# A nanobody against a scallop POP5-like protein

How can a binder grip a surface where greasy and polar groups lie side by side? The target, ribonuclease P/MRP protein subunit POP5-like from Pectinidae, presents helices on which aromatic rings stand among hydroxyls and an amide, with a strand alongside. All structures and binding effects here come from computation rather than measurement.

Target: MVRFKNRYLVCEVVYTESRKKIAPFSEYELYKCIRDAVIKSYGDYGFGVLKSSLSVKHWNSATSIVLIRAKRGAHTMVQSALTFVKKISNNDAFFNTLHIGGTIRSCYKFLVRHHQQQLPGLLRECKTDGERNAVRAAILSCNNAMKNEVDGRDLPKKRSSEAKT

Starting nanobody: QVQLVETGGGLVQAGGSLRLSCAASGSTSGIFRMGWFRQAPGKEREFVATILFSGDDTYYADSVKGRFTISRDNGKNMVYLQMHSLKPEDTAIYYCAAIVSDPDNPNRLTPYWGQGTQVTVSS

The two are predicted to dock like this:
């Protein structure tokens, strides 16, 4: 198998003072926060190592899960820089890195397992059946969006499935 | 939990040299990297240098590259900042920082800070 050139970080964005609000961040605002965190922790030279390889591949504001791509090796700069983040835009928030994978598929498999393990605790914090249904729907939507990233990564529509005939 | 203690700060003339040391104690097996930040009066804390605990990778702020060298002691949880060709603008409180992985969740990293040591460079 070929060596993977990228690493993918599955991170949780955590609000330190508000558990009930959906994150008001766009993917671009998250990218800028991550970029600035790397510059503040490694200088412009350190960011230059990452530059074009750094991207936010997926952001789910309902589950607060972000998928970050970075060049293999240099991804540790992102991981460590995020530990110093205390605010994202105007909100007190920080990142927890949950998983680092070589493929988006590895990250998807992790995310499914992670949500299965977290679900009982998340439901216990809910006060209404409406909140519980919202949690289940958010998890399903987040997992499906990540699965779509796996499926959409290689843009050959139906040709690969027909190659067996 | 990790405790960091800086030593080696002091007063030095411009062009002089100084060596800072940082000793880590406590739950040190999870240290992922250590480094130095500094804060001058009225300024934000800024990055100086960092070293990976698994090996040889080092990174420096542009303002200190070529003048400062970060290193560590293999048998100990000690990190050093060797400073040469010091300038008045290097005057600051220098903080050691360690980034430590959580033993229960190795992908979770937590930063720890030392108390700081003053470096003053006179002209």
């Amino acid at each position: 198998m070929v060596r993977f050139k990228n690493r993918y970080l599955v991170c949780e964005v955590v609000y330190t003072e508000s558990r009930k609000k959906i994150a008001p961040f766009s993917e671009y605002e998250l990218y800028k926060c991550i970029r600035d965190a790397v510059i503040k922790s490694y200088g412009d030279y350190g960011f230059g190592v990452l530059k074009s390889s750094l991207s936010v591949k997926h952001w789910n504001s309902a589950t607060s899960i972000v998928l970050i791509r970075a060049k293999r090796g240099a991804h540790t700069m992102v991981q460590s820089a995020l530990t110093f983040v205390k605010k994202i835009s105007n909100n007190d928030a920080f990142f927890n890195t949950l998983h680092i994978g070589g493929t988006i598929r590895s990250c998807y498999k992790f995310l499914v397992r992670h949500h299965q393990q977290q679900l009982p605790g998340l439901l216990r914090e809910c006060k209404t059946d409406g909140e519980r249904n919202a949690v289940r729907a958010a998890i399903l939507s987040c997992n499906n969006a990540m699965k779509n990233e796996v499926d959409g990564r290689d843009l050959p529509k139906k040709r690969s499935s027909e190659a067996k005939t | 939990q990790v405790q960091l203690v800086e030593t080696g700060g002091g007063l030095v003339q411009a062009g002089g040299s100084l060596r800072l040391s940082c000793a880590a104690s406590g739950s040190t097996s999870g240290i992922f990297r250590m480094g130095w930040f500094r804060q001058a009066p009225g300024k934000e804390r800024e990055f100086v240098a960092t070293i990976l605990f698994s090996g040889d990778d080092t990174y420096y702020a542009d303002s200190v590259k070529g003048r400062f060298t970060i290193s560590r002691d293999n048998g100990k949880n000690m990190v050093y900042l060797q400073m040469h060709s010091l300038k008045p603008e290097d005057t600051a409180i220098y903080y050691c920082a360690a980034i430590v992985s959580d033993p229960d969740n190795p992908n979770r990293l937590t930063p720890y800070w030392g108390q700081g040591t003053q470096v003053t460079v006179s002209s």

Numbering runs sequentially along each chain, not by an antibody scheme. Initially, binder R33, F47, T50 and Y59 gather around target Y42, while binder F37, I99, P111 and W113 meet target F84. Each variant is made from the working design, the best so far, and compared with it.

## I99K + P111L

After I99K + P111L, the binder is predicted to lose much of its affinity. In CDR3, I99 originally touches target S80 and F84, and P111 touches T83 and F84. The variant cannot be placed reliably. Burying a charge beside the aromatic ring may be costly, but either swap could be responsible.

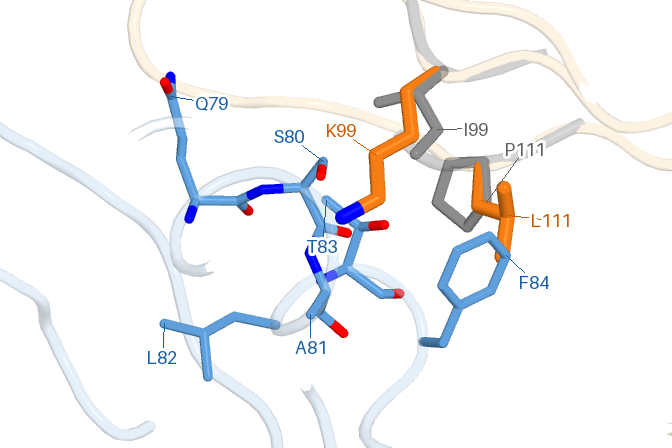
I99K + P111L laid onto the earlier pose near target S80, T83 and F84, with old side chains gray, new ones orange and target residues blue. Here and below, any dashes link polar atoms that lie close in one sampled model; the discussion ignores those that don't recur across predictions.

## F32Y

With F32Y, the modelled hold on the target is looser. This CDR1 phenylalanine rests against target T76 and S80, whereas the tyrosine variant has no dependable binding geometry. The added hydroxyl may lack room or a partner to replace water.

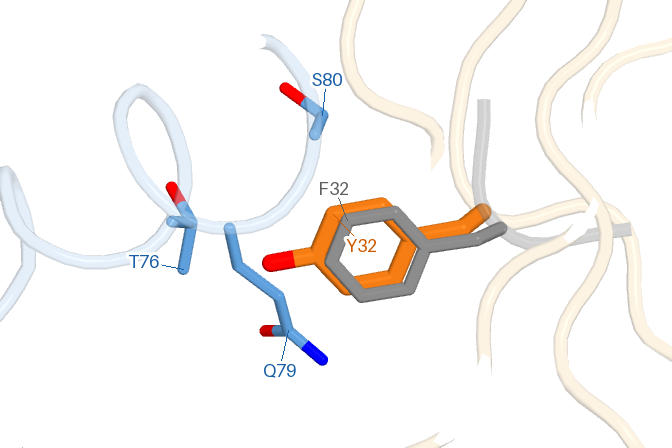
F32Y beside target T76, Q79 and S80.

## R33W + R108K

If R33W + R108K is introduced, predicted binding hardly changes. Tryptophan in CDR1 preserves arginine's hydrogen bond and packing with target Y42 and also reaches F84. In CDR3, R108 only grazes target N96 and T97, and lysine makes no lasting contact. Neither swap is kept.

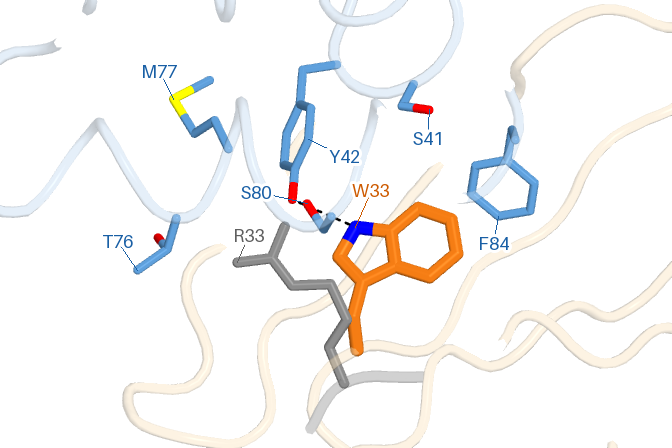
R33W near target Y42, S80 and F84.

## R33L + N107T

R33L + N107T greatly destabilizes the computed complex, leaving its arrangement uncertain. Leucine's side chain cannot hydrogen-bond to target Y42 as arginine can, a plausible cause. However, the swap at binder N107, which brushes target Q79, T97, H99 and I100, may contribute.

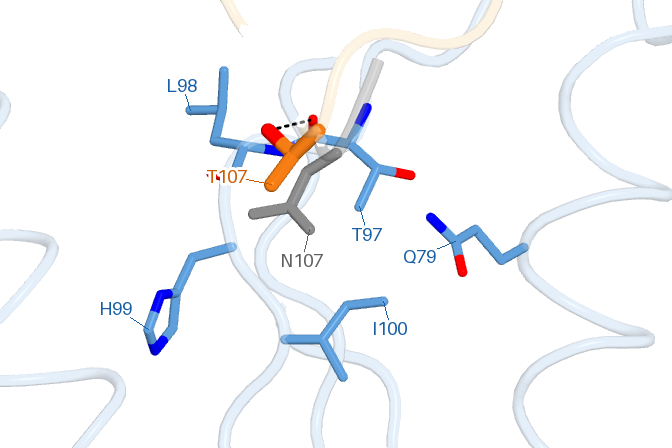
N107T near target Q79 and T97 through I100.

## L109P

After L109P, a large drop in affinity is expected. The CDR3 leucine lies against target Q79 and S80, and with proline no convincing docking emerges. Proline offers less reach and restricts the backbone, which may distort the loop.

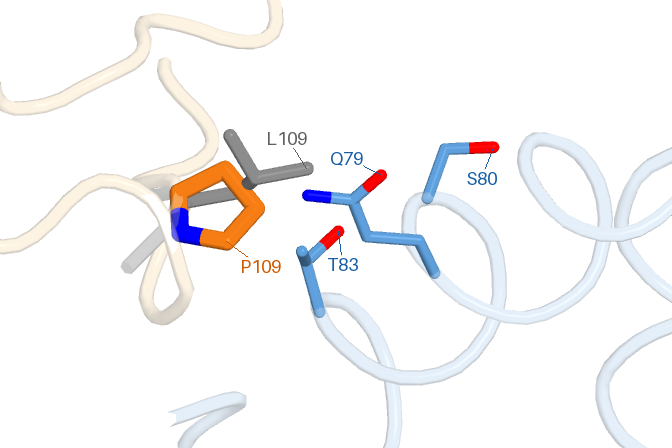
L109P laid onto the earlier pose beside target Q79, S80 and T83.

## L109R

L109R makes the predicted grip far looser. Leucine's packing against target Q79 and S80 gives way to an unresolved binding mode. Although these neighbours are polar, covering them apparently suits a hydrocarbon better than a charged group.

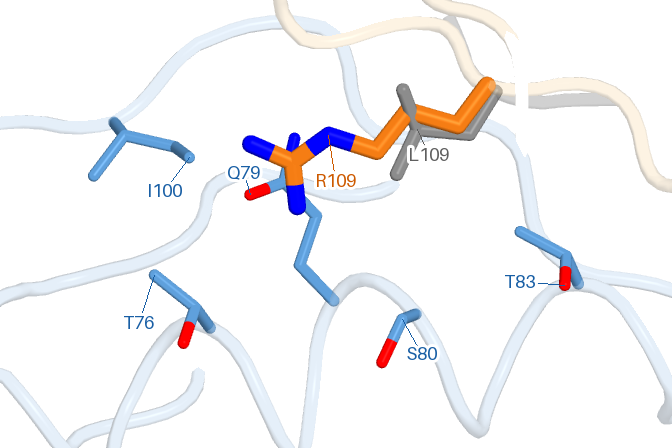
L109R laid onto the earlier pose near target Q79, S80 and I100.

## R33Q + N107S

If R33Q + N107S is introduced, predicted binding improves, and both swaps enter the working design. Glutamine gives up arginine's packing on target Y42 but hydrogen-bonds to both Y42 and S80, as suits an amide that can donate and accept. Serine replaces asparagine's glancing contacts with a backbone hydrogen bond to target Q79 and packing against I100. Either swap, or both, may supply the gain.

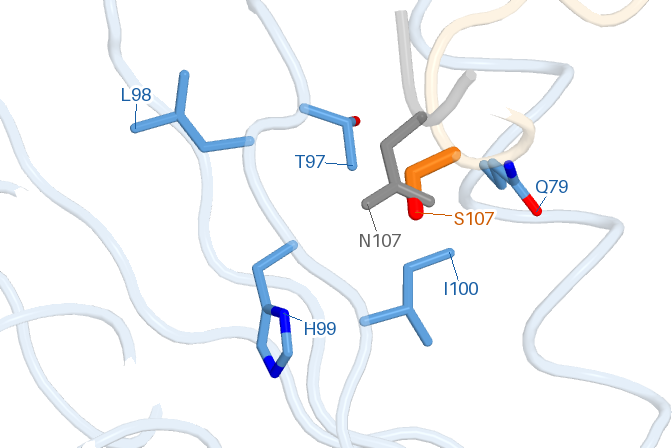
N107S near target Q79 and I100.

## Y59L + L109Y

Y59L + L109Y strongly destabilizes the modelled complex. In CDR2, Y59 spans target Y42, G46 and M77, while binder L109 covers target Q79 and S80. The new contacts cannot be assigned with confidence. Losing the broad CDR2 ring and burying a new hydroxyl are both possible costs.

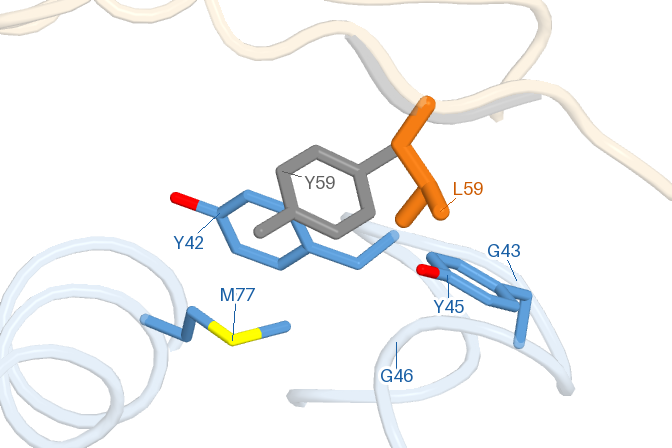
Y59L laid onto the earlier pose near target Y42, G46 and M77.

## P111L

After P111L alone, computed affinity falls steeply. Proline fits against target T83 and F84, and the leucine variant finds no reliable orientation. The compact ring probably both fills this space and shapes CDR3. This swap could account for the earlier loss with I99K + P111L, so the lysine's own effect remains unknown.

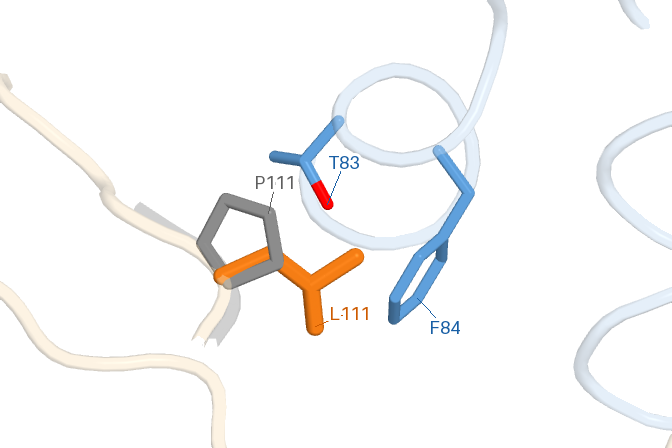
P111L laid onto the earlier pose beside target T83 and F84.

## L109F

L109F tightens the predicted hold and is carried forward. Phenylalanine covers target Q79 and S80 as leucine does. Elsewhere, binder P106 gains a backbone hydrogen bond to target Q79, and binder F32 loses contact with S80. The benefit may therefore come from the loop resettling as much as from the ring.

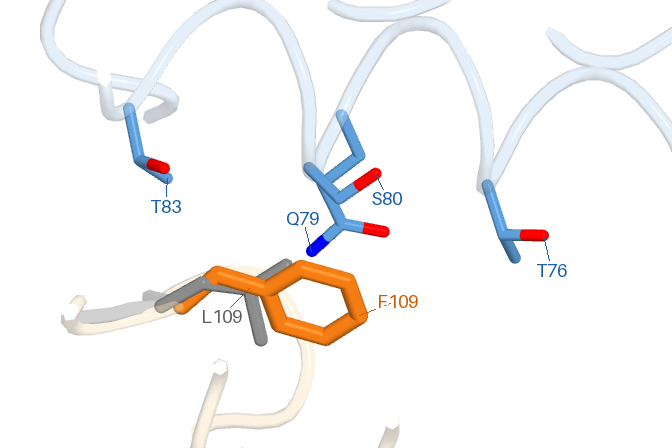
L109F beside target Q79, S80 and T83.

## I99V + S107I

If I99V + S107I is introduced, binding is expected to improve, so both swaps are kept. Valine retains isoleucine's contacts with target S80 and F84. Binder I107 keeps the backbone bond to target Q79 but trades serine's hydrogen bonds to the T97 and L98 backbone for packing on those residues, leaving H99 while still touching I100. Nonpolar coverage of this strand may be worth more than bonds that compete with water.

Neither swap is isolated, however, and the wider interface shifts. Binder F32 regains target S80, and binder Q33 and L52 settle against Y42, while binder F37 leaves target F84 and the P106 bond disappears.

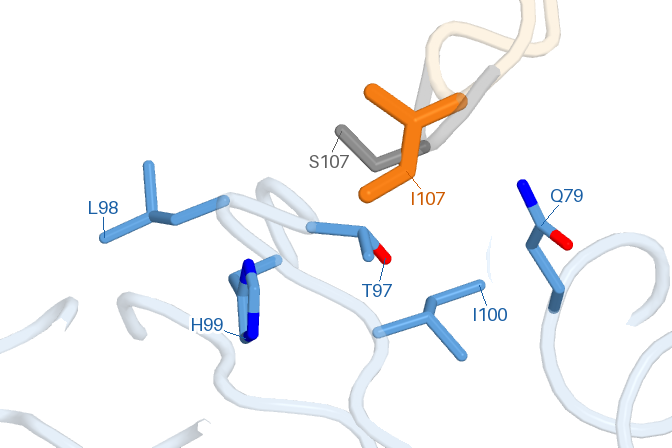
S107I near target Q79, T97, L98 and I100.

## L52D + F109Y

L52D + F109Y severely destabilizes the predicted complex. In CDR2, leucine presses on target Y42, which aspartate scarcely reaches. Binder Y109 keeps the ring's contacts, adding target T83 and a hydrogen bond to Q79. Binder T50 also bonds to the target's S41 backbone, while binder F32 leaves T76. The new hydrogen bonds apparently cannot repay the lost packing and the cost of stripping water from polar groups.

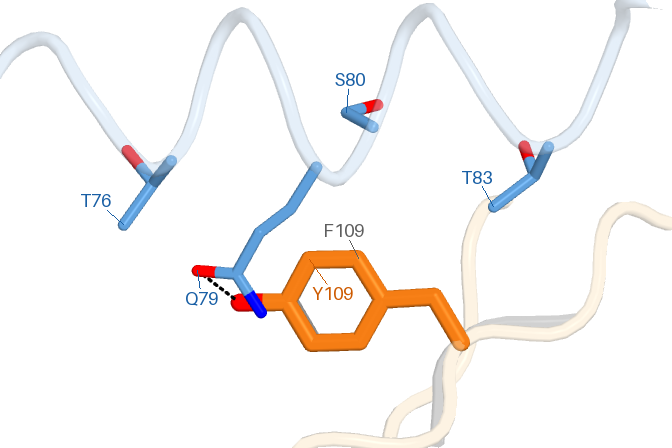
F109Y beside target T76, Q79, S80 and T83.

## F109L

After F109L, predicted affinity is about level with the working design, which keeps phenylalanine. Leucine still covers target Q79 and S80, although binder Q33 stops packing against Y42. The contacts do not explain why phenylalanine's earlier advantage disappears in this background.

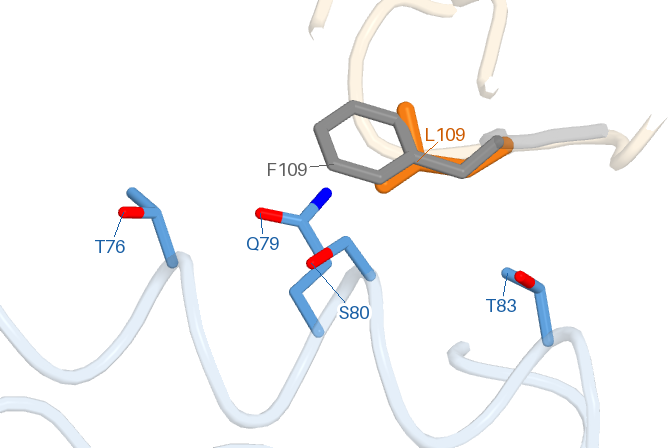
F109L beside target Q79 and S80.

## F32K + F109M

With F32K + F109M, the modelled hold is neither clearly tighter nor looser, and the pair is not kept. Lysine abandons phenylalanine's contacts with target T76 and S80, and methionine touches only Q79. Binder Q33 loses its bond to target S80, and binder L52 its contact with Y42. Why these losses cost so little is unclear, though a flexible lysine might escape into water where a rigid tyrosine cannot.

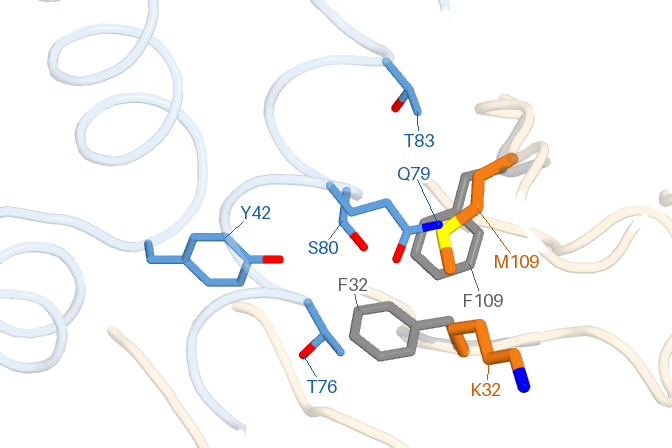
F32K + F109M near target Y42, T76, Q79 and S80.

## Y59K + F109V

If Y59K + F109V is introduced, predicted binding is heavily impaired, with no trustworthy placement of the nanobody. Lysine replaces a ring that now spans target Y42, Y45, G46 and M77, and valine may be too short to cover Q79 and S80. Both variants lacking binder Y59 fare badly, but both also alter position 109.

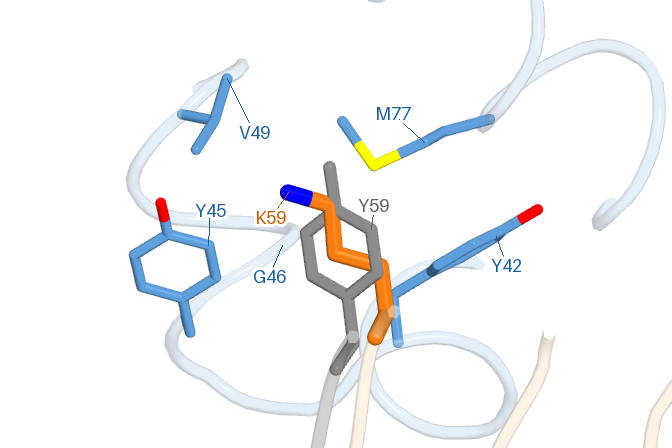
Y59K near target Y42, Y45, G46 and M77.

## I107F + F109Y

I107F + F109Y destabilizes the computed complex. Binder F107 keeps the backbone bond to target Q79 and contacts with L98 and I100, but exchanges T97 for H99. Binder Y109 covers target Q79 and S80 without gaining a hydrogen bond, and binder L52 leaves Y42. An unpartnered hydroxyl or excess bulk against the strand could be responsible.

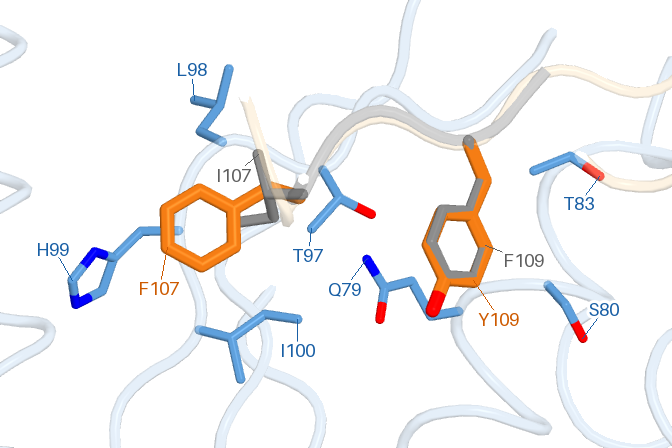
I107F + F109Y near target Q79, S80 and T97 through I100.

## T50L

After T50L, the binder is expected to lose affinity. Leucine touches target Y42 as the CDR2 threonine does, but binder Q33 and L52 both stop packing against that ring. The larger side chain probably crowds out its neighbours.

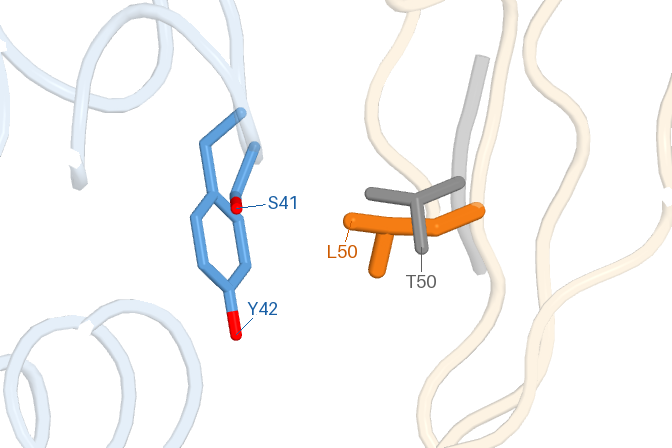
T50L beside target S41 and Y42.

## The resulting design

The best design carries R33Q + I99V + N107I + L109F, having reached I107 through serine. It is predicted to bind far better than the starting nanobody, and its interface is modelled with confidence.

Final nanobody: QVQLVETGGGLVQAGGSLRLSCAASGSTSGIFQMGWFRQAPGKEREFVATILFSGDDTYYADSVKGRFTISRDNGKNMVYLQMHSLKPEDTAIYYCAAVVSDPDNPIRFTPYWGQGTQVTVSS

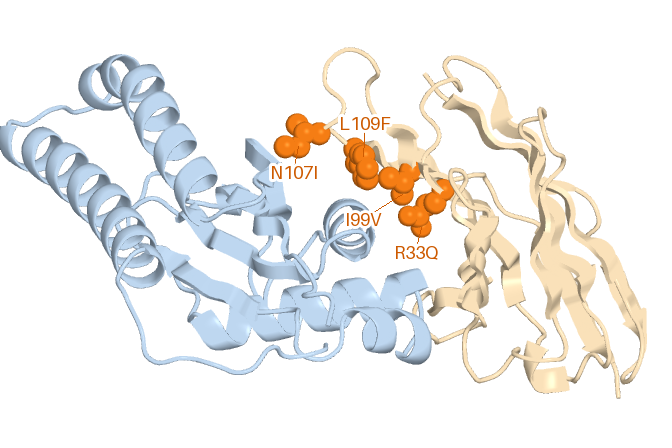
The final complex, with the target pale blue, the binder pale orange and side chains that differ from the start as orange spheres.

## What this target wants

The predictions favor closely fitted cover for two target rings. Around Y42, they favor a hydrogen-bonding glutamine at binder position 33, a small threonine at 50, a nonpolar leucine at 52 and probably an aromatic ring at 59, supported by framework F47. Around target F84, they favor proline at binder position 111 and an aliphatic residue at 99, alongside A97 and W113.

At target Q79 and S80, binder position 109 does best with a sizeable nonpolar side chain: phenylalanine or, in some backgrounds, leucine or methionine. At binder position 107, the favored design combines a backbone hydrogen bond to target Q79 with isoleucine against the strand.

The predictions argue directly against F32Y, T50L, L109P, L109R and P111L. Tyrosine at 109, aspartate at 52, leucine at 33 and replacements for Y59 are also suspect, though they appear only in pairs. At this site, additional bulk or hydrogen bonds seem to help only when neighbouring side chains still fit.